# Fitting a nanobody to an ASCH domain

The target is an ASCH domain-containing protein from Exiguobacterium. Its binding site spans helices, strands and loops, mixing charged side chains with aromatic and aliphatic ones.

Target sequence: MLHNMGLYEEPFHSIQTGKKVIEIRLNDQKRQAIKVDDLIEFKNLSNGEQLTVRVTKRETFKDFQSLYEKISLEAIDCIGWSMPELLKSTYAIYLKEAEQQFGALALTIEIIE

Starting nanobody sequence: DVQLVESGGGLVQAGGSLRLSCAASGFTFSFYSMYWGRQAPGKGREWVSGISRRGDSTAYASSVKGRFTISRDNAKNTLYLQMNNLKPEDTALYYCARLDSPLSFDEEPPKFHWGQGTQVTVSS

All structures and binding outcomes here are computed, not measured. Residues are numbered sequentially along each chain, not by an antibody scheme. Each candidate adds mutations to the baseline, the best design so far.

## 1. S101M and F105I

In the binder's CDR3, S101 hydrogen-bonds to the backbone of target S89, and F105 rests against target Y8 and I93. Do S101M and F105I strengthen the nanobody's hold?

No, predicted binding gets weaker. No reliable pose emerges, so the contacts cannot show which mutation is responsible.

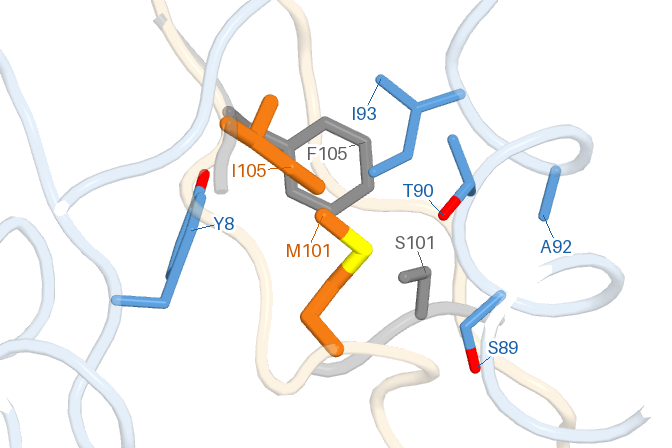
F105I and S101M near target Y8, S89 and I93, with old side chains gray, new ones orange and target residues blue. Throughout, dashed lines are the polar contacts of just the one model drawn; the text counts only contacts that most of the models share.

## 2. R53S and S104T

R53 in CDR2 forms salt bridges with target E10 and D77, while S104 in CDR3 hydrogen-bonds to target E23. How do R53S and S104T affect binding?

Predicted strength decreases, and the pose is uncertain. Losing a long side chain beside the acidic pair may matter, though neither mutation is tested alone.

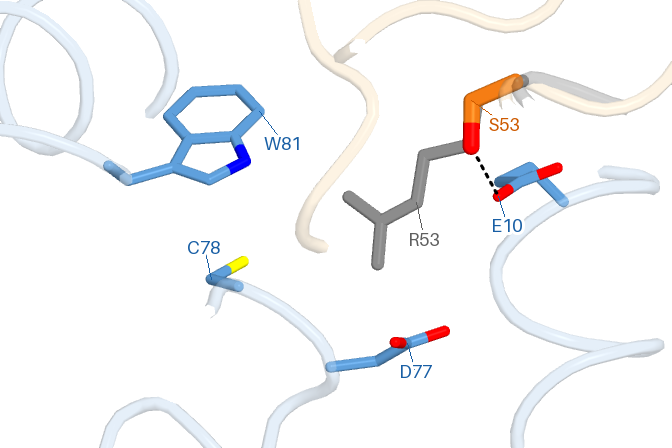
R53S beside target E10, D77 and W81.

## 3. F31I, D56H, F105L and P110Y

F31 in CDR1 contacts target W81 and E85, D56 in CDR2 bonds with target H13 and K19, and binder F105 and P110 touch target Y8. Do F31I, D56H, F105L and P110Y enhance affinity?

No, computed affinity is diminished. With every CDR altered and no dependable pose, the cause stays open.

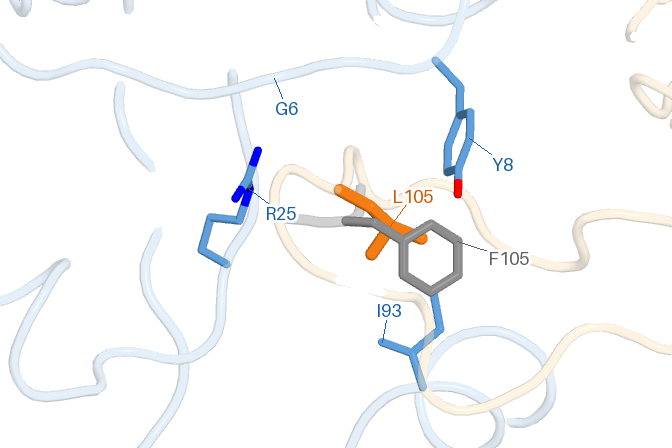
F105L near target Y8, R25 and I93.

## 4. S57D

S57 in CDR2 hydrogen-bonds to target E9 and lies against target H13. Is S57D an improvement?

No, it is a predicted step backward. The new geometry is uncertain, but a carboxylate this close to target E9 would probably be repelled.

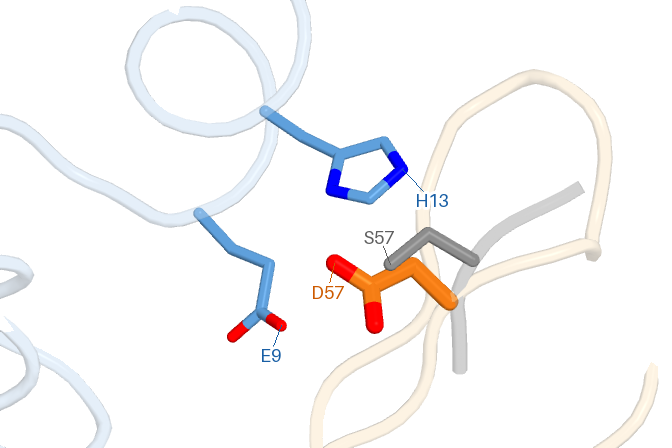
S57D beside target E9 and H13.

## 5. P102G

P102 in CDR3 sits against target W81 and S89. Does P102G tighten the binder's hold?

No, modelled binding stays roughly where it was. Glycine only grazes those residues, which suggests that the proline ring contributes little. The baseline is unchanged.

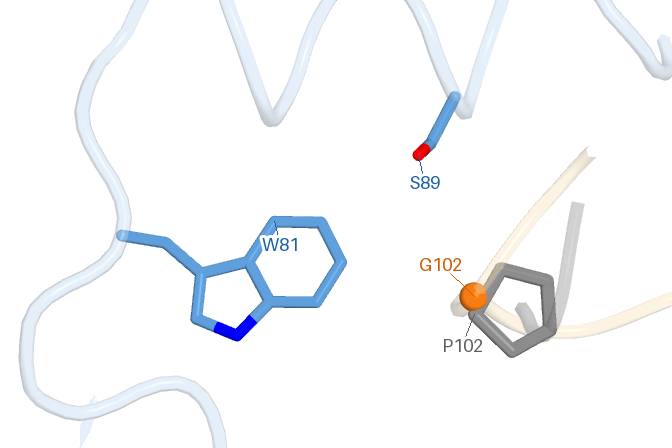
P102G beside target W81 and S89.

## 6. S52N, R53K, D100E and E108V

In CDR2, S52 skims target E10 and H13, and R53 bridges target E10 and D77. In CDR3, D100 brushes target A92 and E108 has no steady partner. What is the impact of S52N, R53K, D100E and E108V?

Predicted strength is essentially unaffected, and none is kept. N52 and E100 settle against target E10 and A92 respectively. K53 preserves the salt bridges, so lysine seems able to stand in for arginine.

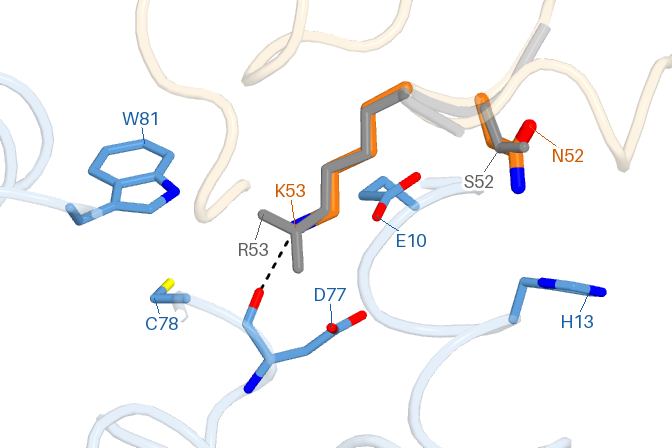
R53K and S52N near target E10, H13 and D77.

## 7. F31E and S33K

In CDR1, F31 leans on target W81 and E85, and S33 just reaches target E10. Does the F31E and S33K candidate show enhanced affinity?

No, expected affinity is diminished, with no trustworthy pose. Glutamate may be repelled by target E85, but its effect cannot be separated from the lysine's.

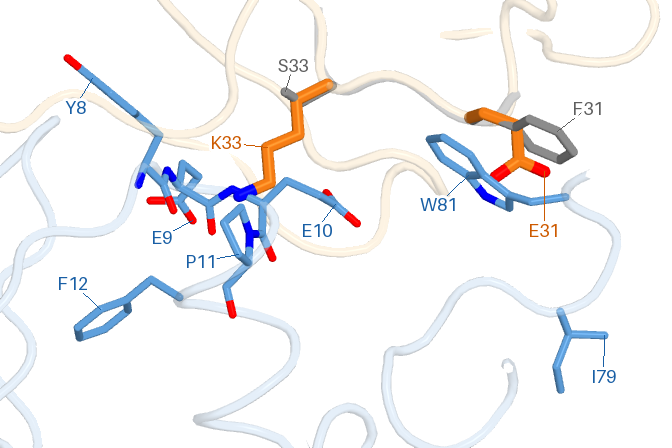
S33K and F31E laid onto the baseline pose, near target E9, E10 and W81.

## 8. R53F and D100E

Binder R53 pairs with target E10 and D77, while binder D100 lightly contacts target A92. Do R53F and D100E improve on the baseline?

No, the prediction is on par, and the baseline stays. F53 lies against both acids without salt bridges, and E100 makes only glancing contact. New packing by binder Y32 and R54 may offset the lost charge pairing.

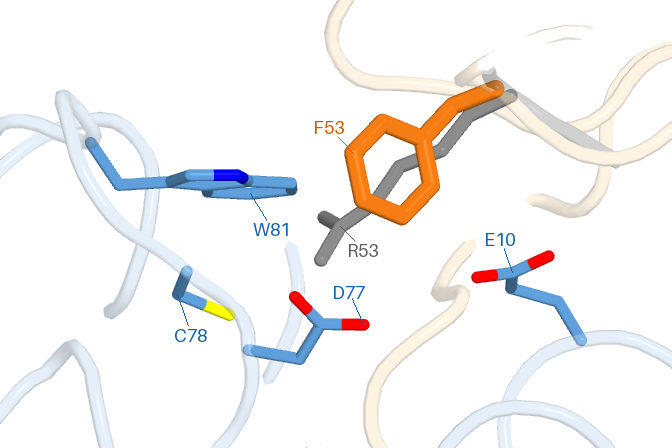
R53F beside target E10, D77 and W81.

## 9. S104E

Binder S104 makes a hydrogen bond to target E23. Does S104E strengthen binding?

No, predicted binding hardly moves, so serine stays. Glutamate rests on target Y8 instead, and the backbone of binder F105 gains a hydrogen bond to target R25, perhaps an even trade.

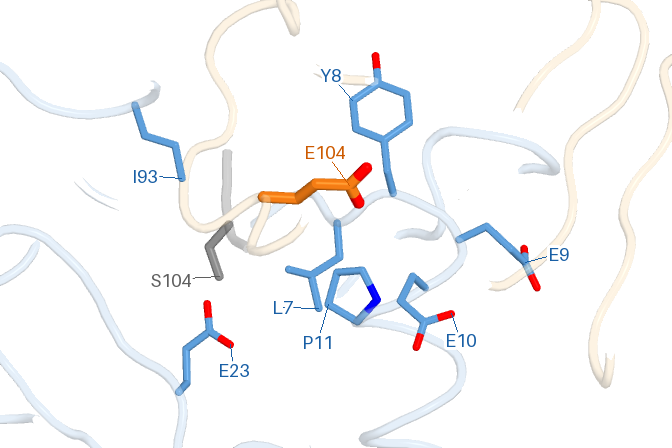
S104E near target Y8 and E23.

## 10. R53Y, D100T, S104R and F105L

Binder R53 engages target E10 and D77. In CDR3, D100 skims target A92, S104 bonds to target E23, and F105 contacts target Y8 and I93. What do R53Y, D100T, S104R and F105L do to binding?

Computed strength decreases. The binder cannot be placed reliably, leaving the loss unexplained.

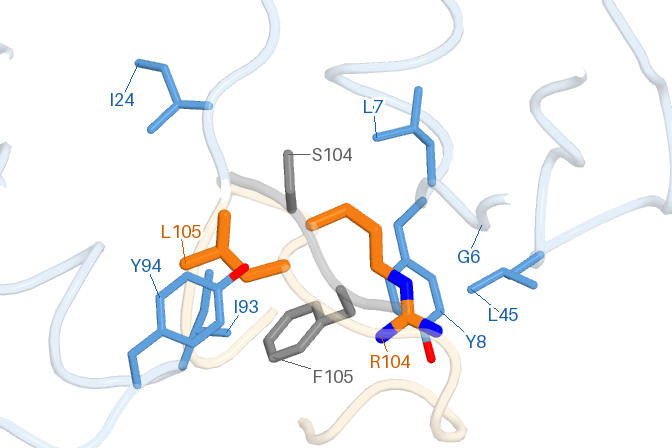
F105L and S104R laid onto the baseline pose, near target Y8, I93 and Y94.

## 11. P102F and F105D

Binder P102 touches target W81 and S89, and binder F105 touches target Y8 and I93. Do P102F and F105D enhance affinity?

Yes, predicted affinity is greatly enhanced, and this candidate becomes the baseline. F102 nestles among target Y68, C78, W81, L86 and S89, and its backbone hydrogen-bonds to that serine. D105 forms a salt bridge with target R31 and a hydrogen bond with target Y94, despite lying near the like charge of target D28. Filling a largely hydrophobic pocket with an aromatic ring plausibly helps, although the gain belongs to the pair.

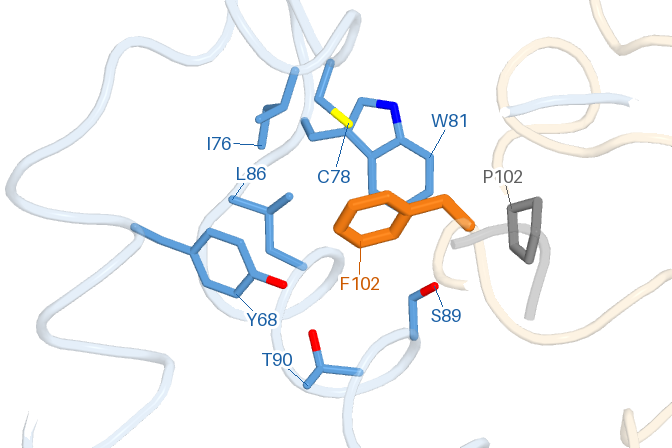
P102F among target Y68, C78, W81, L86 and S89.

## 12. F31H, R53K, D105S and E108V

Binder F31 lies against target G80, W81 and E85, and binder R53 pairs with target E10 and D77. In CDR3, D105 engages target R31 and Y94, and E108 now contacts target I93 and Y94. Are F31H, R53K, D105S and E108V an improvement?

Yes, they are a predicted improvement, and all are carried forward. H31 hydrogen-bonds to target W81 and E85, K53 keeps the salt bridge to target D77, and S105 rests on target Y94. V108 touches target I93 and bonds through its backbone to target Y8. The added hydrogen bonds and relief of repulsion near target D28 may both contribute.

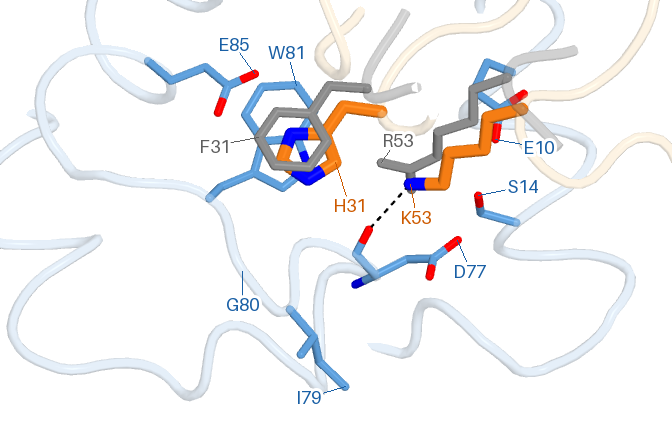
R53K and F31H near target E10, D77, W81 and E85.

## 13. S33R

Binder S33 now sits against target E10. Does S33R strengthen the nanobody's hold?

Yes, it strengthens modelled binding and joins the baseline. R33 forms salt bridges with target E9 and E10, and binder Y35 gains a hydrogen bond to target E9. Arginine's reach and broad, positively charged tip probably suit these adjacent acids.

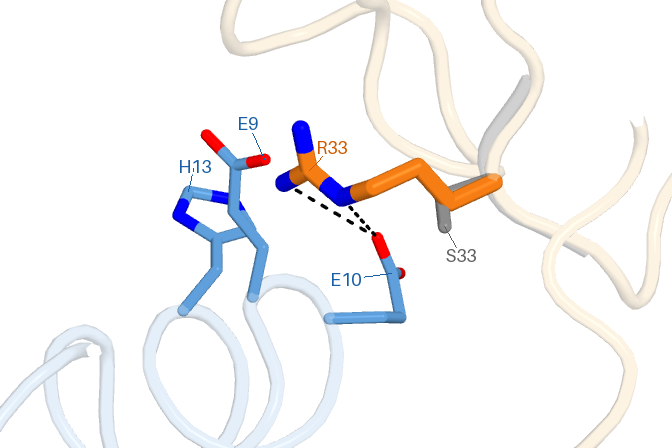
S33R beside target E9, E10 and H13.

## 14. F102P, S105D, D106P and K111V

In CDR3, F102 fills the pocket, S105 touches target Y94, D106 pairs with target R25, K30 and R31, and K111 grazes target A92 and I93. How do F102P, S105D, D106P and K111V change binding?

Predicted strength decreases sharply. P102 no longer reaches target Y68 or L86, and P106 trades salt bridges for packing against target G6, Y8 and L45. These losses likely outweigh D105's new salt bridge to target R25 and V111's contact with target A92.

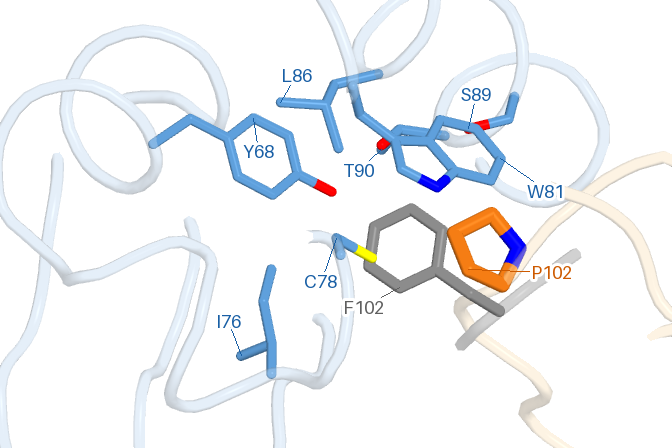
F102P among target Y68, C78, W81 and L86.

## 15. R33A, K53R, D100E and S104G

Binder R33 pairs with target E9 and E10, and binder K53 with target D77. In CDR3, D100's backbone bonds to target S89, and S104 hydrogen-bonds to target Y8 and Y94. Do R33A, K53R, D100E and S104G raise affinity?

No, computed affinity is greatly diminished. A33 merely touches target E10, R53 shifts its salt bridge to that residue, E100 loses the hydrogen bond, and G104 bonds to target R25 instead. Losing R33 probably matters, given its benefit alone, but the others may add to the drop.

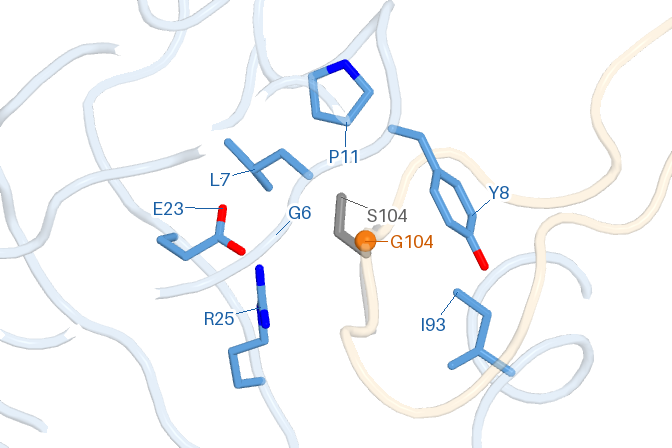
S104G near target L7, Y8 and R25.

## 16. Y35R and P109K

Y35 in CDR1 hydrogen-bonds to target E9, and the backbone of P109 in CDR3 bonds to target Y8. Do Y35R and P109K improve on the baseline?

No, the prediction is a step backward. R35 gains a salt bridge to target E9, but K109 scarcely reaches target Y8, and binder L99 loses contact with it. Proline's rigidity may help hold the loop against that tyrosine.

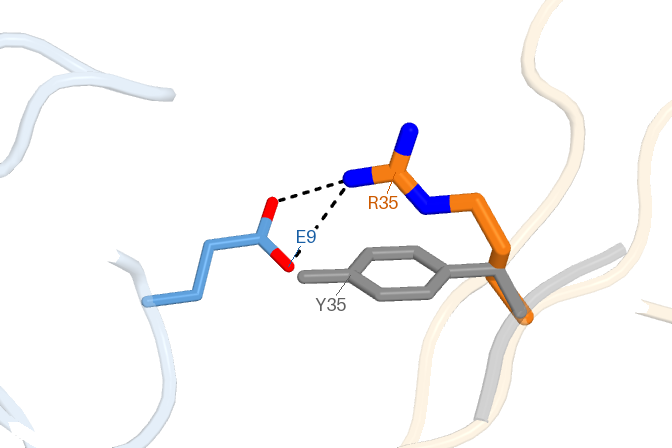
Y35R beside target E9.

## 17. S101L, F102T, S104F and S105L

In CDR3, S101 bonds to target S89, F102 occupies the pocket, S104 lies against target L7 and Y8, and S105 meets target Y94. Do S101L, F102T, S104F and S105L strengthen binding?

No, predicted binding gets far weaker, and no credible pose is found. Threonine may underfill the pocket, while bulky replacements for the serines may crowd the loop.

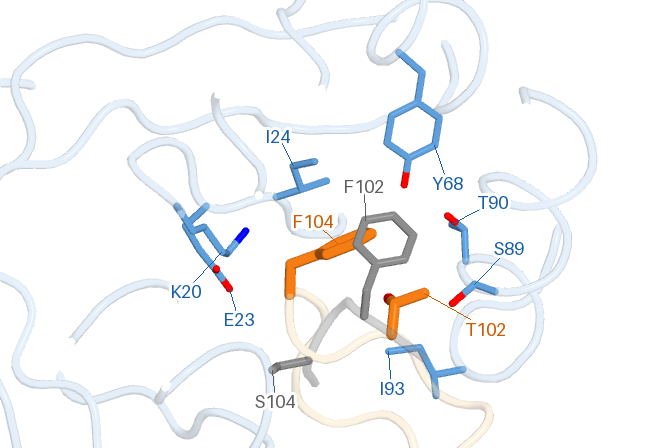
S104F and F102T laid onto the baseline pose, near target E23, Y68 and S89.

## 18. K53H and S105F

Binder K53 bonds with target E10 and D77, and binder S105 contacts target Y94. What effect do K53H and S105F have?

Modelled binding strength falls steeply. H53 hardly reaches either acid, while F105 spreads over target R25, I93 and Y94. Binder H31, Y32 and R33 also lose polar interactions, suggesting that the pair disturbs the wider fit.

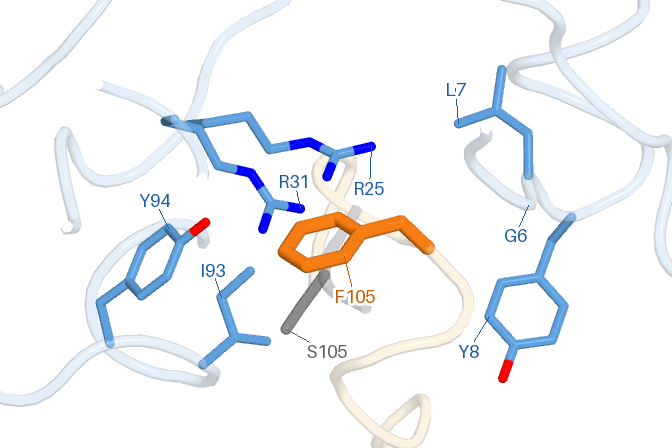
S105F near target R25, I93 and Y94.

## What this target wants

Candidate 13 is the best design overall, with far better predicted binding than the start. It carries F31H, S33R, R53K, P102F, F105S and E108V.

Final sequence: DVQLVESGGGLVQAGGSLRLSCAASGFTFSHYRMYWGRQAPGKGREWVSGISKRGDSTAYASSVKGRFTISRDNAKNTLYLQMNNLKPEDTALYYCARLDSFLSSDEVPPKFHWGQGTQVTVSS

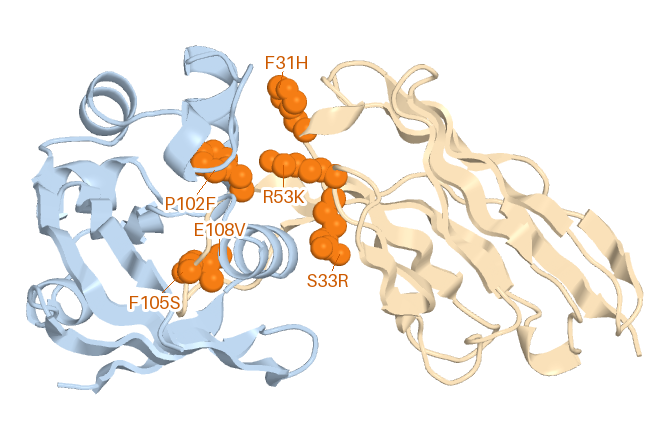
The final complex, with the target pale blue, the binder pale orange and side chains that differ from the start as orange spheres.

In CDR3, the predictions favor an aromatic side chain at binder position 102, reaching the pocket lined by target Y68, C78, W81 and L86. They also favor keeping aspartate at 106 opposite target R25, K30 and R31. Around these anchors, the best design has small polar serines at 101, 104 and 105, a leucine at 103 against target I24, T90 and Y94, and V108, P109 and P110 along target Y8.

In the other loops, the predictions favor positive charge facing the target's acids: arginine at binder position 33 for target E9 and E10, and lysine or arginine at 53 near target D77, although a candidate with phenylalanine there scores level with the start. At binder position 31, a ring that can hydrogen-bond appears to suit target W81 and E85.

The predictions disfavor aspartate at binder position 57, along with combinations that put an acid at 31, shrink 33, replace P109, or remove the ring at 102 while disrupting its neighbors. Only S33R and S57D shift the outcome as single mutations, so the other preferences are inferred from contacts and grouped changes.